Q: The target is the phage abortive infection protein from Lactococcus.

Target sequence: MDILFLEKALDNSDWLGFGGNVASGIIGAILGVYGAYYVMQKQLKAENEQYRKDRIDNTFFNLLGLFQNIREELDSSEIISDIKKLRGLKIGKDPYSIFKSIDVNNMINKQDDIVEIINEVFKSSTGYSGNYFRALYRCLKYIMDSDLKMEDKKFYSGVLRGVLSSKEMLLVFYNCMYFEKGEKFKELLEREENGKRIDFFGDEEDLKNLDKGYDLPFFSKEDLLFSETDMQKLEELIKGN

Starting binder: PAFAFRRYNLRGMTYAEILEIYLDEADELAATPEGREDGRQLREAALVLDEDNPYASDDPEDRERIRELLAR

The two are predicted to dock like this:
């Protein structure tokens, strides 16, 4: 019996007419037993929730520690340089490239071309980038598969994001958006609970700030190697379109 | 949670080799009374890094070794 319902019943009825002193004593004992049971169940639920949250906290930070060791072997600057090199080769094969005003970050804007570049880079680096993304994926999946509230999922995913450099965040973005093995990672980012997603790559307020010329907390707009296409993908991820 | 893990040069290692290092460290910690709980927690974390992963290696020997390590 819900204690709120019991309180409403007591408030809205005249129990004094229920049948005298013996009936009142019996009802009082019943209400006392239910009251004690309710308090005990609420305390047990609170203790179980705190215990479960403490275990998730401990396991997550153990996972993060293991990931940090693997993370330190990633040469993010080298991978970004390789993306830029392949981008330059693709620009050089366009016979009209010498006639255009050169904004190198906007010259490759077809998704199939970007996918080709990104897949080649991550396949070529799989000897160490594979371990990186394998461990990173499990850290995020552990949190996203938990029964934590979305607010708590945002907290732990924010801690995970916070240990990554801006260059690493950029590589995670490209891996999620374009790499063949990154689809499951992207699906974690797209999960909704009550219409809300985690904000691993920011939220709508971050998009507004970016439009005003402010950087995102995790990488700058100038770091985007496929500028307008990357901005479109980021908007789609955040807004859910 | 205290992550006083020994630093390792992991460059060039397969994921199975990395997982084995973590499981061996957990066993080393668990071999002492003062490290028993830390060893159990490290092993639990290492086992969460399982082989059912979209980034898994295509090398069948690496995949089989990971499977063996998860069964330890």
């Amino acid at each position: 019996m819900d204690i709120l319902f019991l309180e409403k019943a007591l408030d809205n009825s005249d129990w004094l007419g229920f049948g005298g002193n013996v009936a009142s004593g019996i009802i009082g004992a019943i209400l006392g037993v239910y009251g004690a049971y309710y308090v005990m169940q609420k305390q047990l639920k609170a203790e179980n929730e705190q215990y479960r949250k403490d275990r998730i906290d401990n396991t997550f930070f153990n996972l993060l520690g293991l990931f940090q060791n693997i993370r330190e072997e990633l040469d993010s600057s080298e991978i970004i340089s390789d993306i830029k090199k392949l981008r330059g080769l693709k620009i050089g094969k366009d016979p009209y490239s010498i006639f255009k005003s050169i904004d190198v970050n906007n010259m490759i804007n077809k998704q199939d071309d970007i996918v080709e570049i990104i897949n080649e880079v991550f396949k070529s680096s799989t000897g160490y980038s594979g371990n990186y993304f394998r461990a990173l994926y499990r850290c995020l999946k552990y949190i996203m598969d938990s029964d934590l509230k979305m607010e708590d999922k945002k907290f732990y995913s924010g801690v995970l994001r916070g240990v990554l450099s801006s260059k690493e965040m950029l590589l995670v973005f490209y891996n999620c958006m374009y790499f063949e093995k990154g689809e499951k990672f992207k699906e974690l980012l797209e999960r909704e609970e009550n219409g809300k997603r985690i904000d691993f790559f920011g939220d709508e307020e971050d998009l507004k700030n970016l439009d005003k010329g402010y950087d995102l907390p995790f990488f700058s707009k100038e770091d985007l190697l496929f500028s307008e296409t990357d901005m479109q993908k980021l908007e789609e991820l955040i807004k859910g379109n | 949670p205290a992550f006083a893990f020994r630093r390792y040069n992991l460059r060039g290692m397969t994921y199975a080799e990395i997982l084995e290092i973590y499981l061996d460290e957990a066993d080393e910690l668990a071999a002492t009374p003062e490290g028993r709980e830390d060893g159990r927690q490290l092993r639990e974390a290492a086992l969460v890094l399982d082989e059912d992963n979209p980034y898994a290696s295509d090398d069948p020997e690496d995949r089989e070794r990971i499977r063996e390590l998860l069964a330890r």

A: All structures here are computed, so every effect on binding is a prediction rather than a measurement.

Q: The first candidate is P1Q. Binder Pro1, in a loop, only grazes target Asn62. What happens?

A: It is predicted to bind about as well as the starting design, which remains the baseline. Gln1 brushes target Asn58 instead, and probably sits too near the edge of the interface to matter.

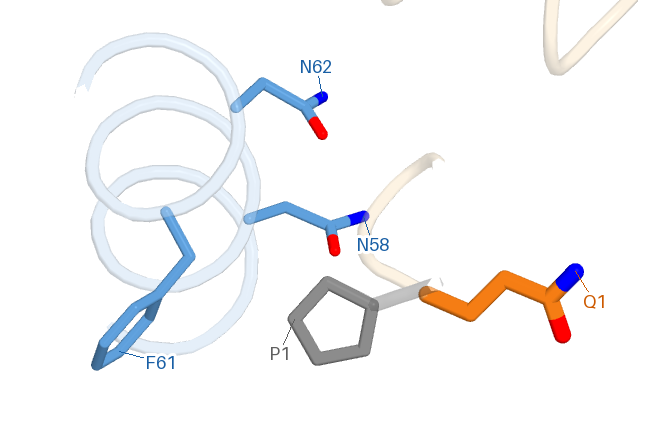
P1Q is shown with the old side chain gray, the new one orange, and target Asn58, Phe61 and Asn62 blue. Each close-up shows one of several predicted models, with close polar atoms joined by dashes; a bond that most other predictions lack is treated as absent in the text.

Q: What about Y15V+A46G? Tyr15, in the binder's first helix, rests against target Asn131 and Arg134, while Ala46, in the second, just reaches target Leu66.

A: This candidate is predicted to bind far worse. No reliable bound arrangement emerges, so there are no new contacts to read. Valine may be too short to replace the ring, and glycine may loosen the helix, but their effects cannot be separated.

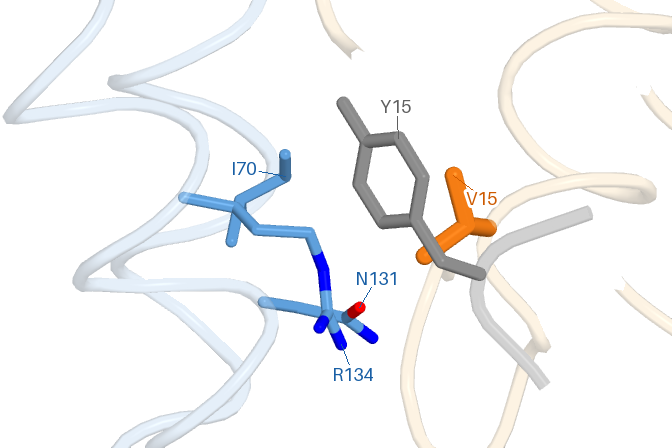
Y15V is shown with target Ile70, Asn131 and Arg134.

Q: And Y15L+A46I, replacing that same ring by target Asn131 and Arg134 and that same alanine near target Leu66?

A: The pair is predicted to bind worse. Leu15 keeps target Arg134 but loses Asn131, and Ile46 still only skims target Leu66. Elsewhere, binder Leu49 loses target Leu63. The missing ring may be responsible, though the bulkier isoleucine could also disturb its neighbours.

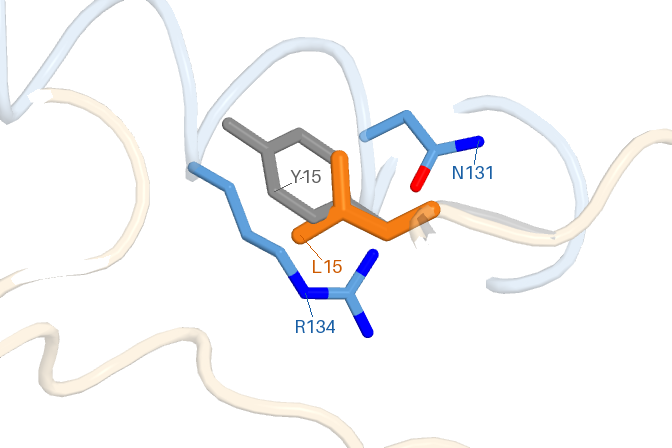
Y15L appears beside target Asn131 and Arg134, with the old binder overlaid on the new pose.

Q: Binder Val48, in the second helix, touches target Leu63 and hydrogen-bonds through its backbone to target Arg138. How does V48I fare?

A: It is predicted to bind better and becomes the baseline. Ile48 keeps both interactions and also reaches target Tyr142, while binder Tyr55 gains target Phe185. The extra carbon probably fills hydrophobic space that valine leaves open.

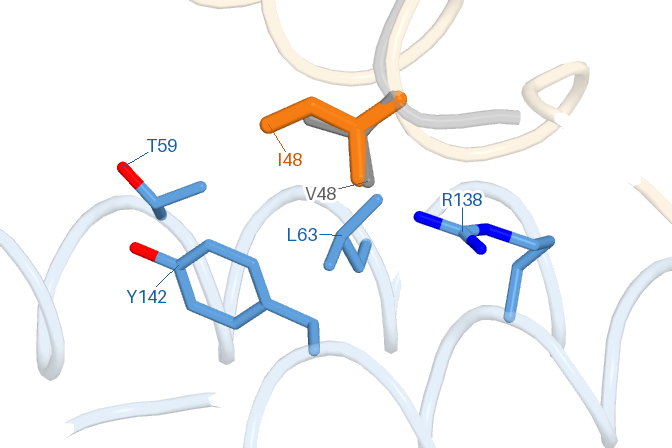
V48I is shown among target Thr59, Leu63, Arg138 and Tyr142.

Q: Next is N9D+Y15W. The binder's loop residue Asn9 has no lasting target contact, and Tyr15 lies against target Asn131 and Arg134. What is the result?

A: The candidate is predicted to bind better, so both mutations join the baseline. Trp15 retains those partners and adds target Ile70, whereas Asp9 finds no consistent partner. The broader indole ring reaching a hydrophobic side chain is the likelier cause, although this pair alone cannot establish that.

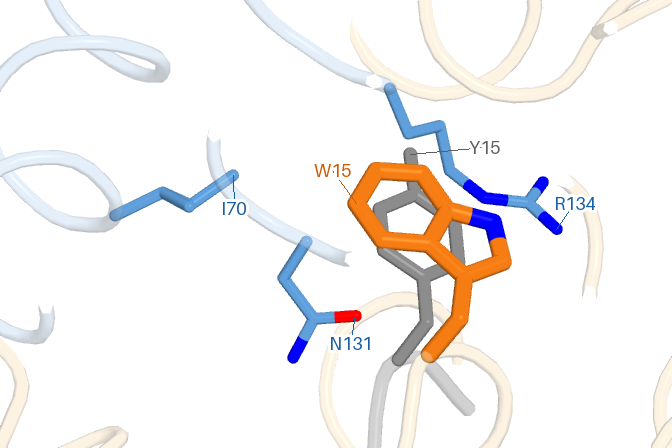
Y15W is shown against target Ile70, Asn131 and Arg134.

Q: Binder Ala4 sits in a loop without a regular partner on the target. What does A4R do?

A: Predicted binding is essentially unchanged, and the baseline stays. Arg4 does not settle on the target either, so its charge seems to have nothing to pair with.

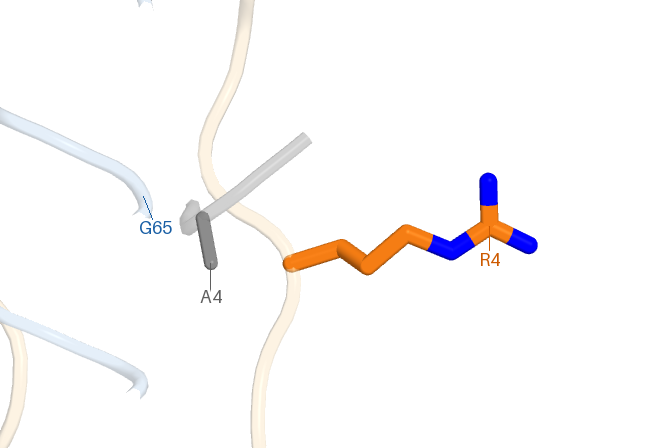
A4R is shown near target Gly65.

Q: How about N53Y+D58F, both in a binder loop? Asn53 leans on target Arg134 and hydrogen-bonds to its backbone, while Asp58 lightly touches target Lys181.

A: That design is predicted to bind far worse. Tyr53 still meets target Arg134, but the hydrogen bond is gone, and Phe58 only grazes target Lys181. A short amide probably fits that backbone in a way a large ring cannot, though removing the charge at position 58 may contribute.

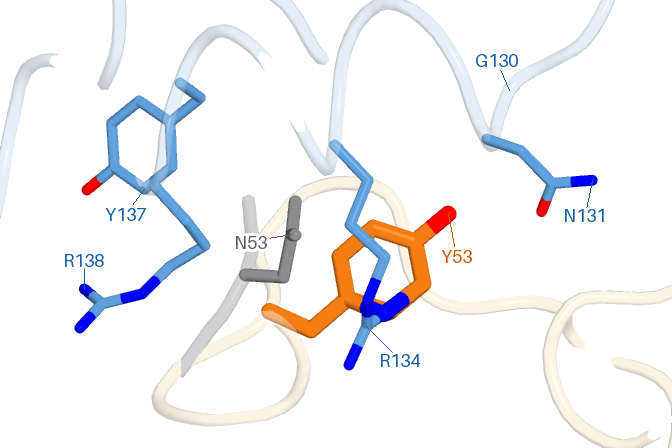
N53Y is shown with target Gly130, Asn131, Arg134, Tyr137 and Arg138.

Q: Ile18, in the binder's first helix, contacts target Ile70 and Asn131. What follows from I18A?

A: With this single mutation, the binder is predicted to bind far worse. Ala18 no longer holds any contact with the target. A methyl group likely leaves a gap where isoleucine bridges the helix and the target surface.

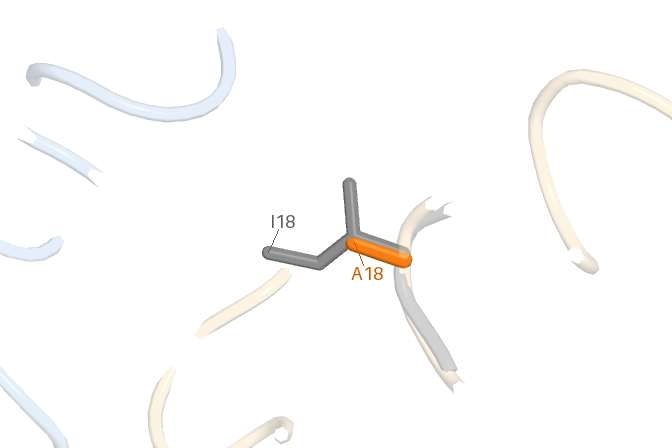
I18A is shown with the old binder overlaid on the new pose and no target residue close enough to draw.

Q: In P1R+W15L, binder Pro1 now has no stable contact, and Trp15 covers target Ile70, Asn131 and Arg134. How does it compare?

A: Against the baseline, it is predicted to bind far worse. Arg1 finds no partner, and Leu15 keeps only target Arg134. Since position 1 tolerates glutamine, the lost indole is the stronger suspect, but an effect of arginine is not excluded.

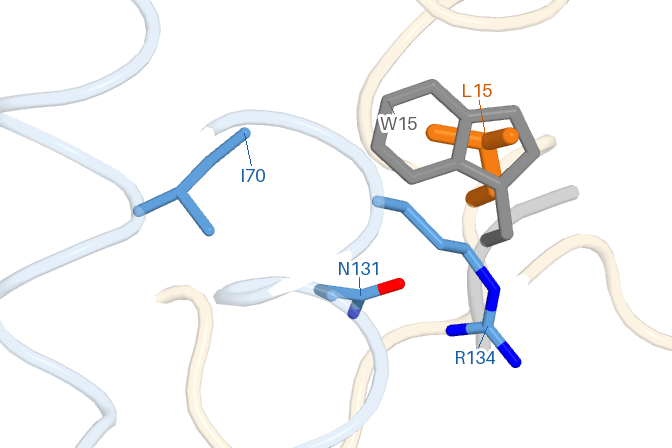
W15L is shown beside target Ile70, Asn131 and Arg134.

Q: L10G+Y55F changes two binder loop residues. Leu10 touches target Asn69, Ile70 and Glu73. Tyr55 nestles among target Phe133, Arg134, Tyr137, Phe179, Lys181, Gly182 and Phe185, and hydrogen-bonds to target Asn175. What is the prediction?

A: It is predicted to bind worse. The binder shifts, and Gly10 trades leucine's packing for a backbone hydrogen bond to target Tyr128. Phe55 stays in the pocket but lacks the hydroxyl for bonding to target Asn175. Either loss could explain the decline.

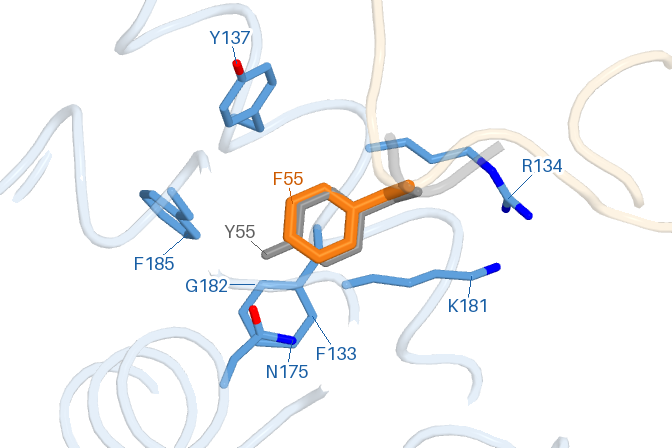
Y55F appears among target Phe133, Arg134, Tyr137, Asn175 and Phe185, with the old binder overlaid on the new pose.

Q: What of L42D+D52L? Binder Leu42, in the second helix, meets target Leu66, and the backbone of binder loop residue Asp52 hydrogen-bonds to target Arg138.

A: This one is predicted to bind far worse, and its placement on the target is too uncertain to describe. A carboxylate facing a leucine would plausibly be costly to bury, and Leu52 might also reshape its loop. Neither mutation is isolated here.

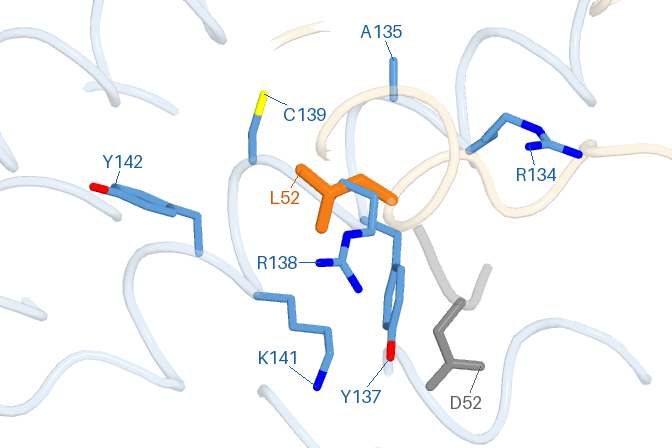
D52L is shown on the earlier design's pose, near target Arg134, Tyr137, Arg138, Lys141 and Tyr142.

Q: Then comes L49Y+Y55V. Leu49, in the binder's second helix, sits against target Leu63, Leu66 and Ala135, and binder Tyr55 occupies the aromatic pocket by target Asn175. How does that go?

A: The combination is predicted to bind far worse. The binder moves, Tyr49 has no persistent contact, and Val55 retains only target Arg134. Tyrosine may be too large and polar for the leucine's site, and valine too small for the pocket.

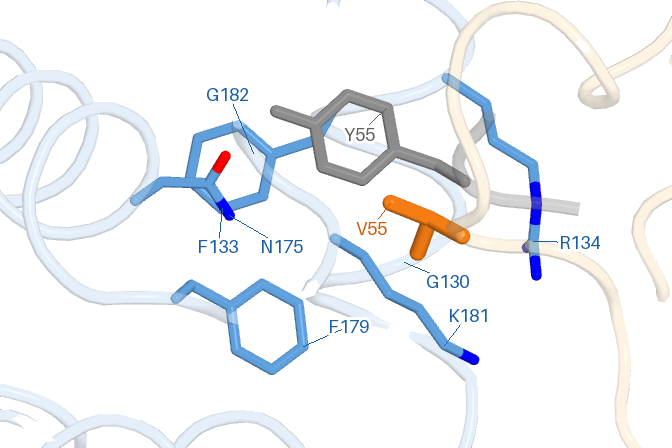
Y55V is shown with target Phe133, Arg134, Asn175, Phe179 and Lys181.

Q: Binder Ile48 touches target Leu63 and Tyr142, with its backbone bonded to target Arg138. What does I48W bring?

A: There is little change in predicted binding, so Ile48 stays. Trp48 keeps those contacts, adds packing against target Arg138 and Lys141, and hydrogen-bonds to that arginine's backbone. The contacts do not explain the lack of gain; perhaps isoleucine already covers the useful hydrophobic surface.

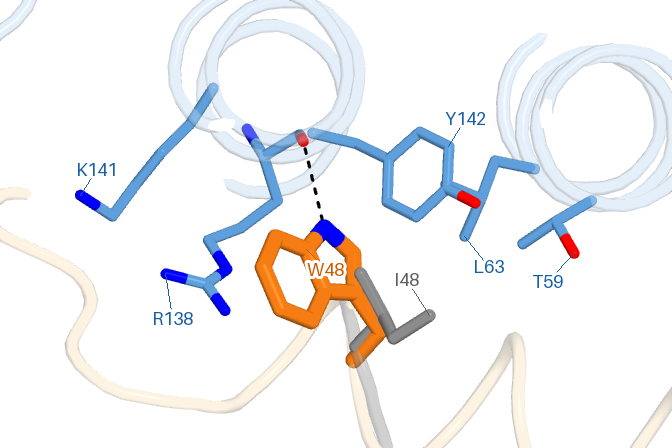
I48W is shown among target Thr59, Leu63, Arg138, Lys141 and Tyr142.

Q: And F3Y, where the binder's loop residue Phe3 lies against target Asn62?

A: It is predicted to bind about equally well and is not kept. Tyr3 touches target Phe61 as well as Asn62, but its hydroxyl gains no hydrogen bond to the target. Either ring appears to serve.

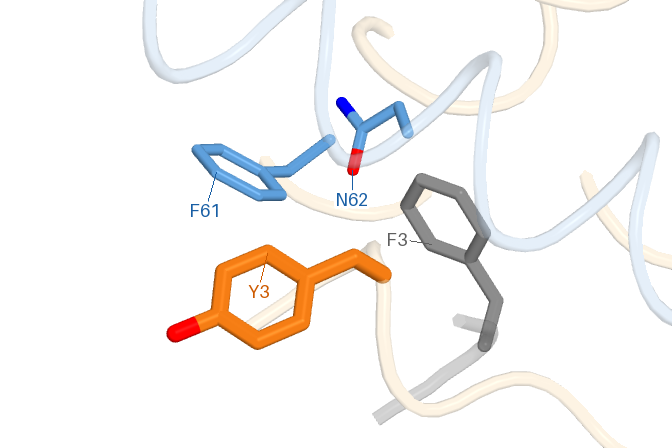
F3Y appears beside target Phe61 and Asn62, with the old binder overlaid on the new pose.

Q: Tyr22, in the binder's first helix, contacts target Leu66 and Ile70 and hydrogen-bonds to that leucine's backbone. How does Y22L do?

A: Predicted binding holds about level, leaving the baseline as it is. Leu22 keeps target Leu66 but gives up Ile70 and the hydrogen bond. That bond seems dispensable, although gains elsewhere, including a salt bridge from binder Asp58 to target Lys181, may compensate.

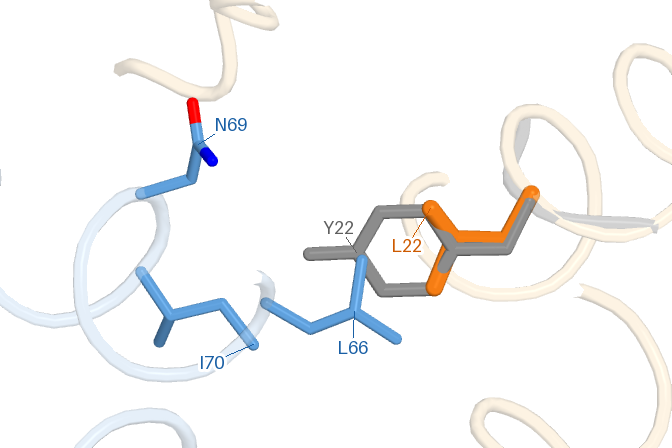
Y22L is shown with target Leu66, Asn69 and Ile70.

Q: W15Y restores tyrosine where binder Trp15 spans target Ile70, Asn131 and Arg134. What happens with binder Asp9 still present?

A: The reversal is predicted to bind worse. Tyr15 holds target Asn131 and Arg134 but falls short of Ile70. This isolates position 15 and supports the idea that tryptophan's reach drives the earlier gain from N9D+Y15W.

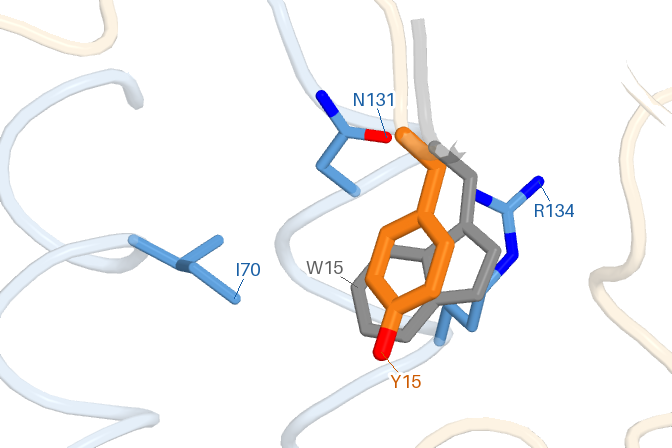
W15Y is shown against target Ile70, Asn131 and Arg134.

Q: In R6Y+A46L, binder loop residue Arg6 only skims target Asn69, as binder Ala46 does target Leu66. What is the effect?

A: The candidate is predicted to bind much like the baseline, and neither mutation is carried forward. Tyr6 remains marginal, while Leu46 now sits against target Leu66. That gain may be offset by other changes, such as binder Tyr22 losing target Ile70.

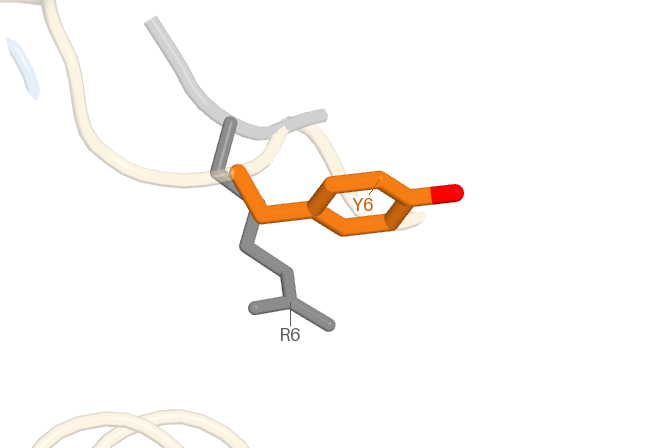
R6Y is shown with no target residue near enough to draw.

Q: What about Y8H+Y22W? Binder Tyr8, in a loop, hydrogen-bonds through its backbone to target Asn69. Binder Tyr22 lies on target Leu66 and Ile70 and bonds to the leucine's backbone.

A: This pair is predicted to bind better and becomes the baseline. His8 preserves its backbone bond, Trp22 keeps both hydrophobic partners without tyrosine's hydrogen bond, and binder Phe3 gains target Phe61. A broader ring may cover the patch more fully, which fits the hint from Y22L that the hydroxyl is optional. Still, neither mutation can take the credit alone.

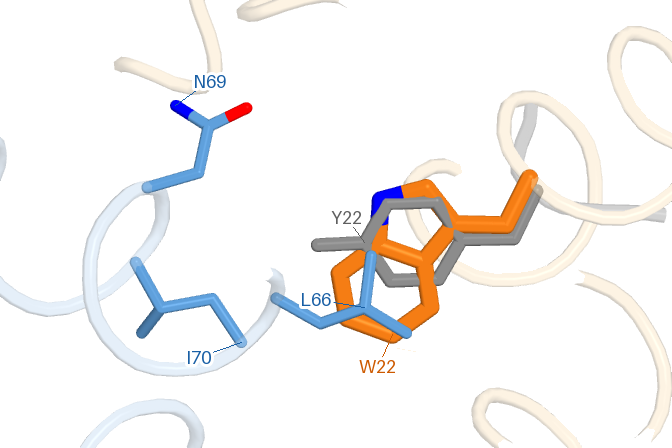
Y22W is shown beside target Leu66, Asn69 and Ile70.

Q: Which design comes out best overall?

A: The one carrying Y8H+N9D+Y15W+Y22W+V48I, which is predicted to bind far better than the start and has a confidently modelled interface.

Final binder: PAFAFRRHDLRGMTWAEILEIWLDEADELAATPEGREDGRQLREAALILDEDNPYASDDPEDRERIRELLAR

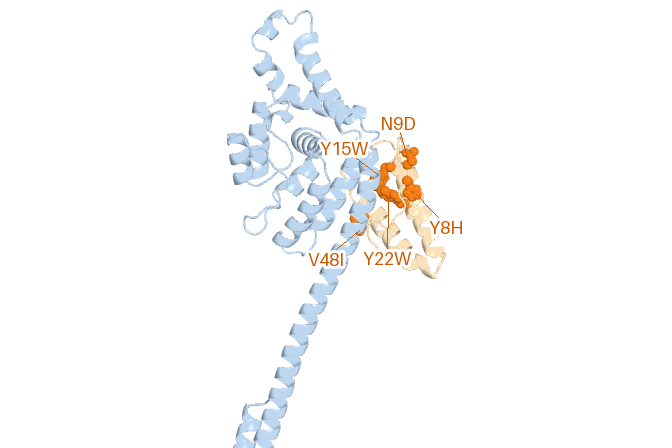
The whole final complex is shown with the target pale blue, the binder pale orange, and side chains that differ from the start as orange spheres.

Q: What does this target want from a binder?

A: The predictions favor hydrophobic cover over target Leu63, Leu66 and Ile70. On the binder's first helix, that means tryptophan at 15 and isoleucine rather than alanine at 18. Position 22 accepts leucine or tyrosine, with tryptophan favored when paired with His8. On the second helix, isoleucine at 48 reaches target Tyr142, and tryptophan adds no clear benefit. Leucines at 42 and 49 look worth keeping, though that evidence comes from paired mutations.

With the same caveat, the predictions favor binder Leu10 for packing, Asn53 for its bond to the backbone of target Arg134, and Tyr55 for filling the aromatic pocket and bonding to target Asn175. In the final model, binder Arg7, Arg11 and Glu44 also form salt bridges with target Glu72, Glu73 and Arg55, respectively, but no candidate tests them.

The substitutions at binder positions 1, 3, 4 and 6 offer no predicted gain. The changes to avoid are shrinking the side chains at 15 or 18 and, probably, placing charged or bulky polar groups at 42 or 49, or removing the hydrogen-bonding groups at 53 and 55.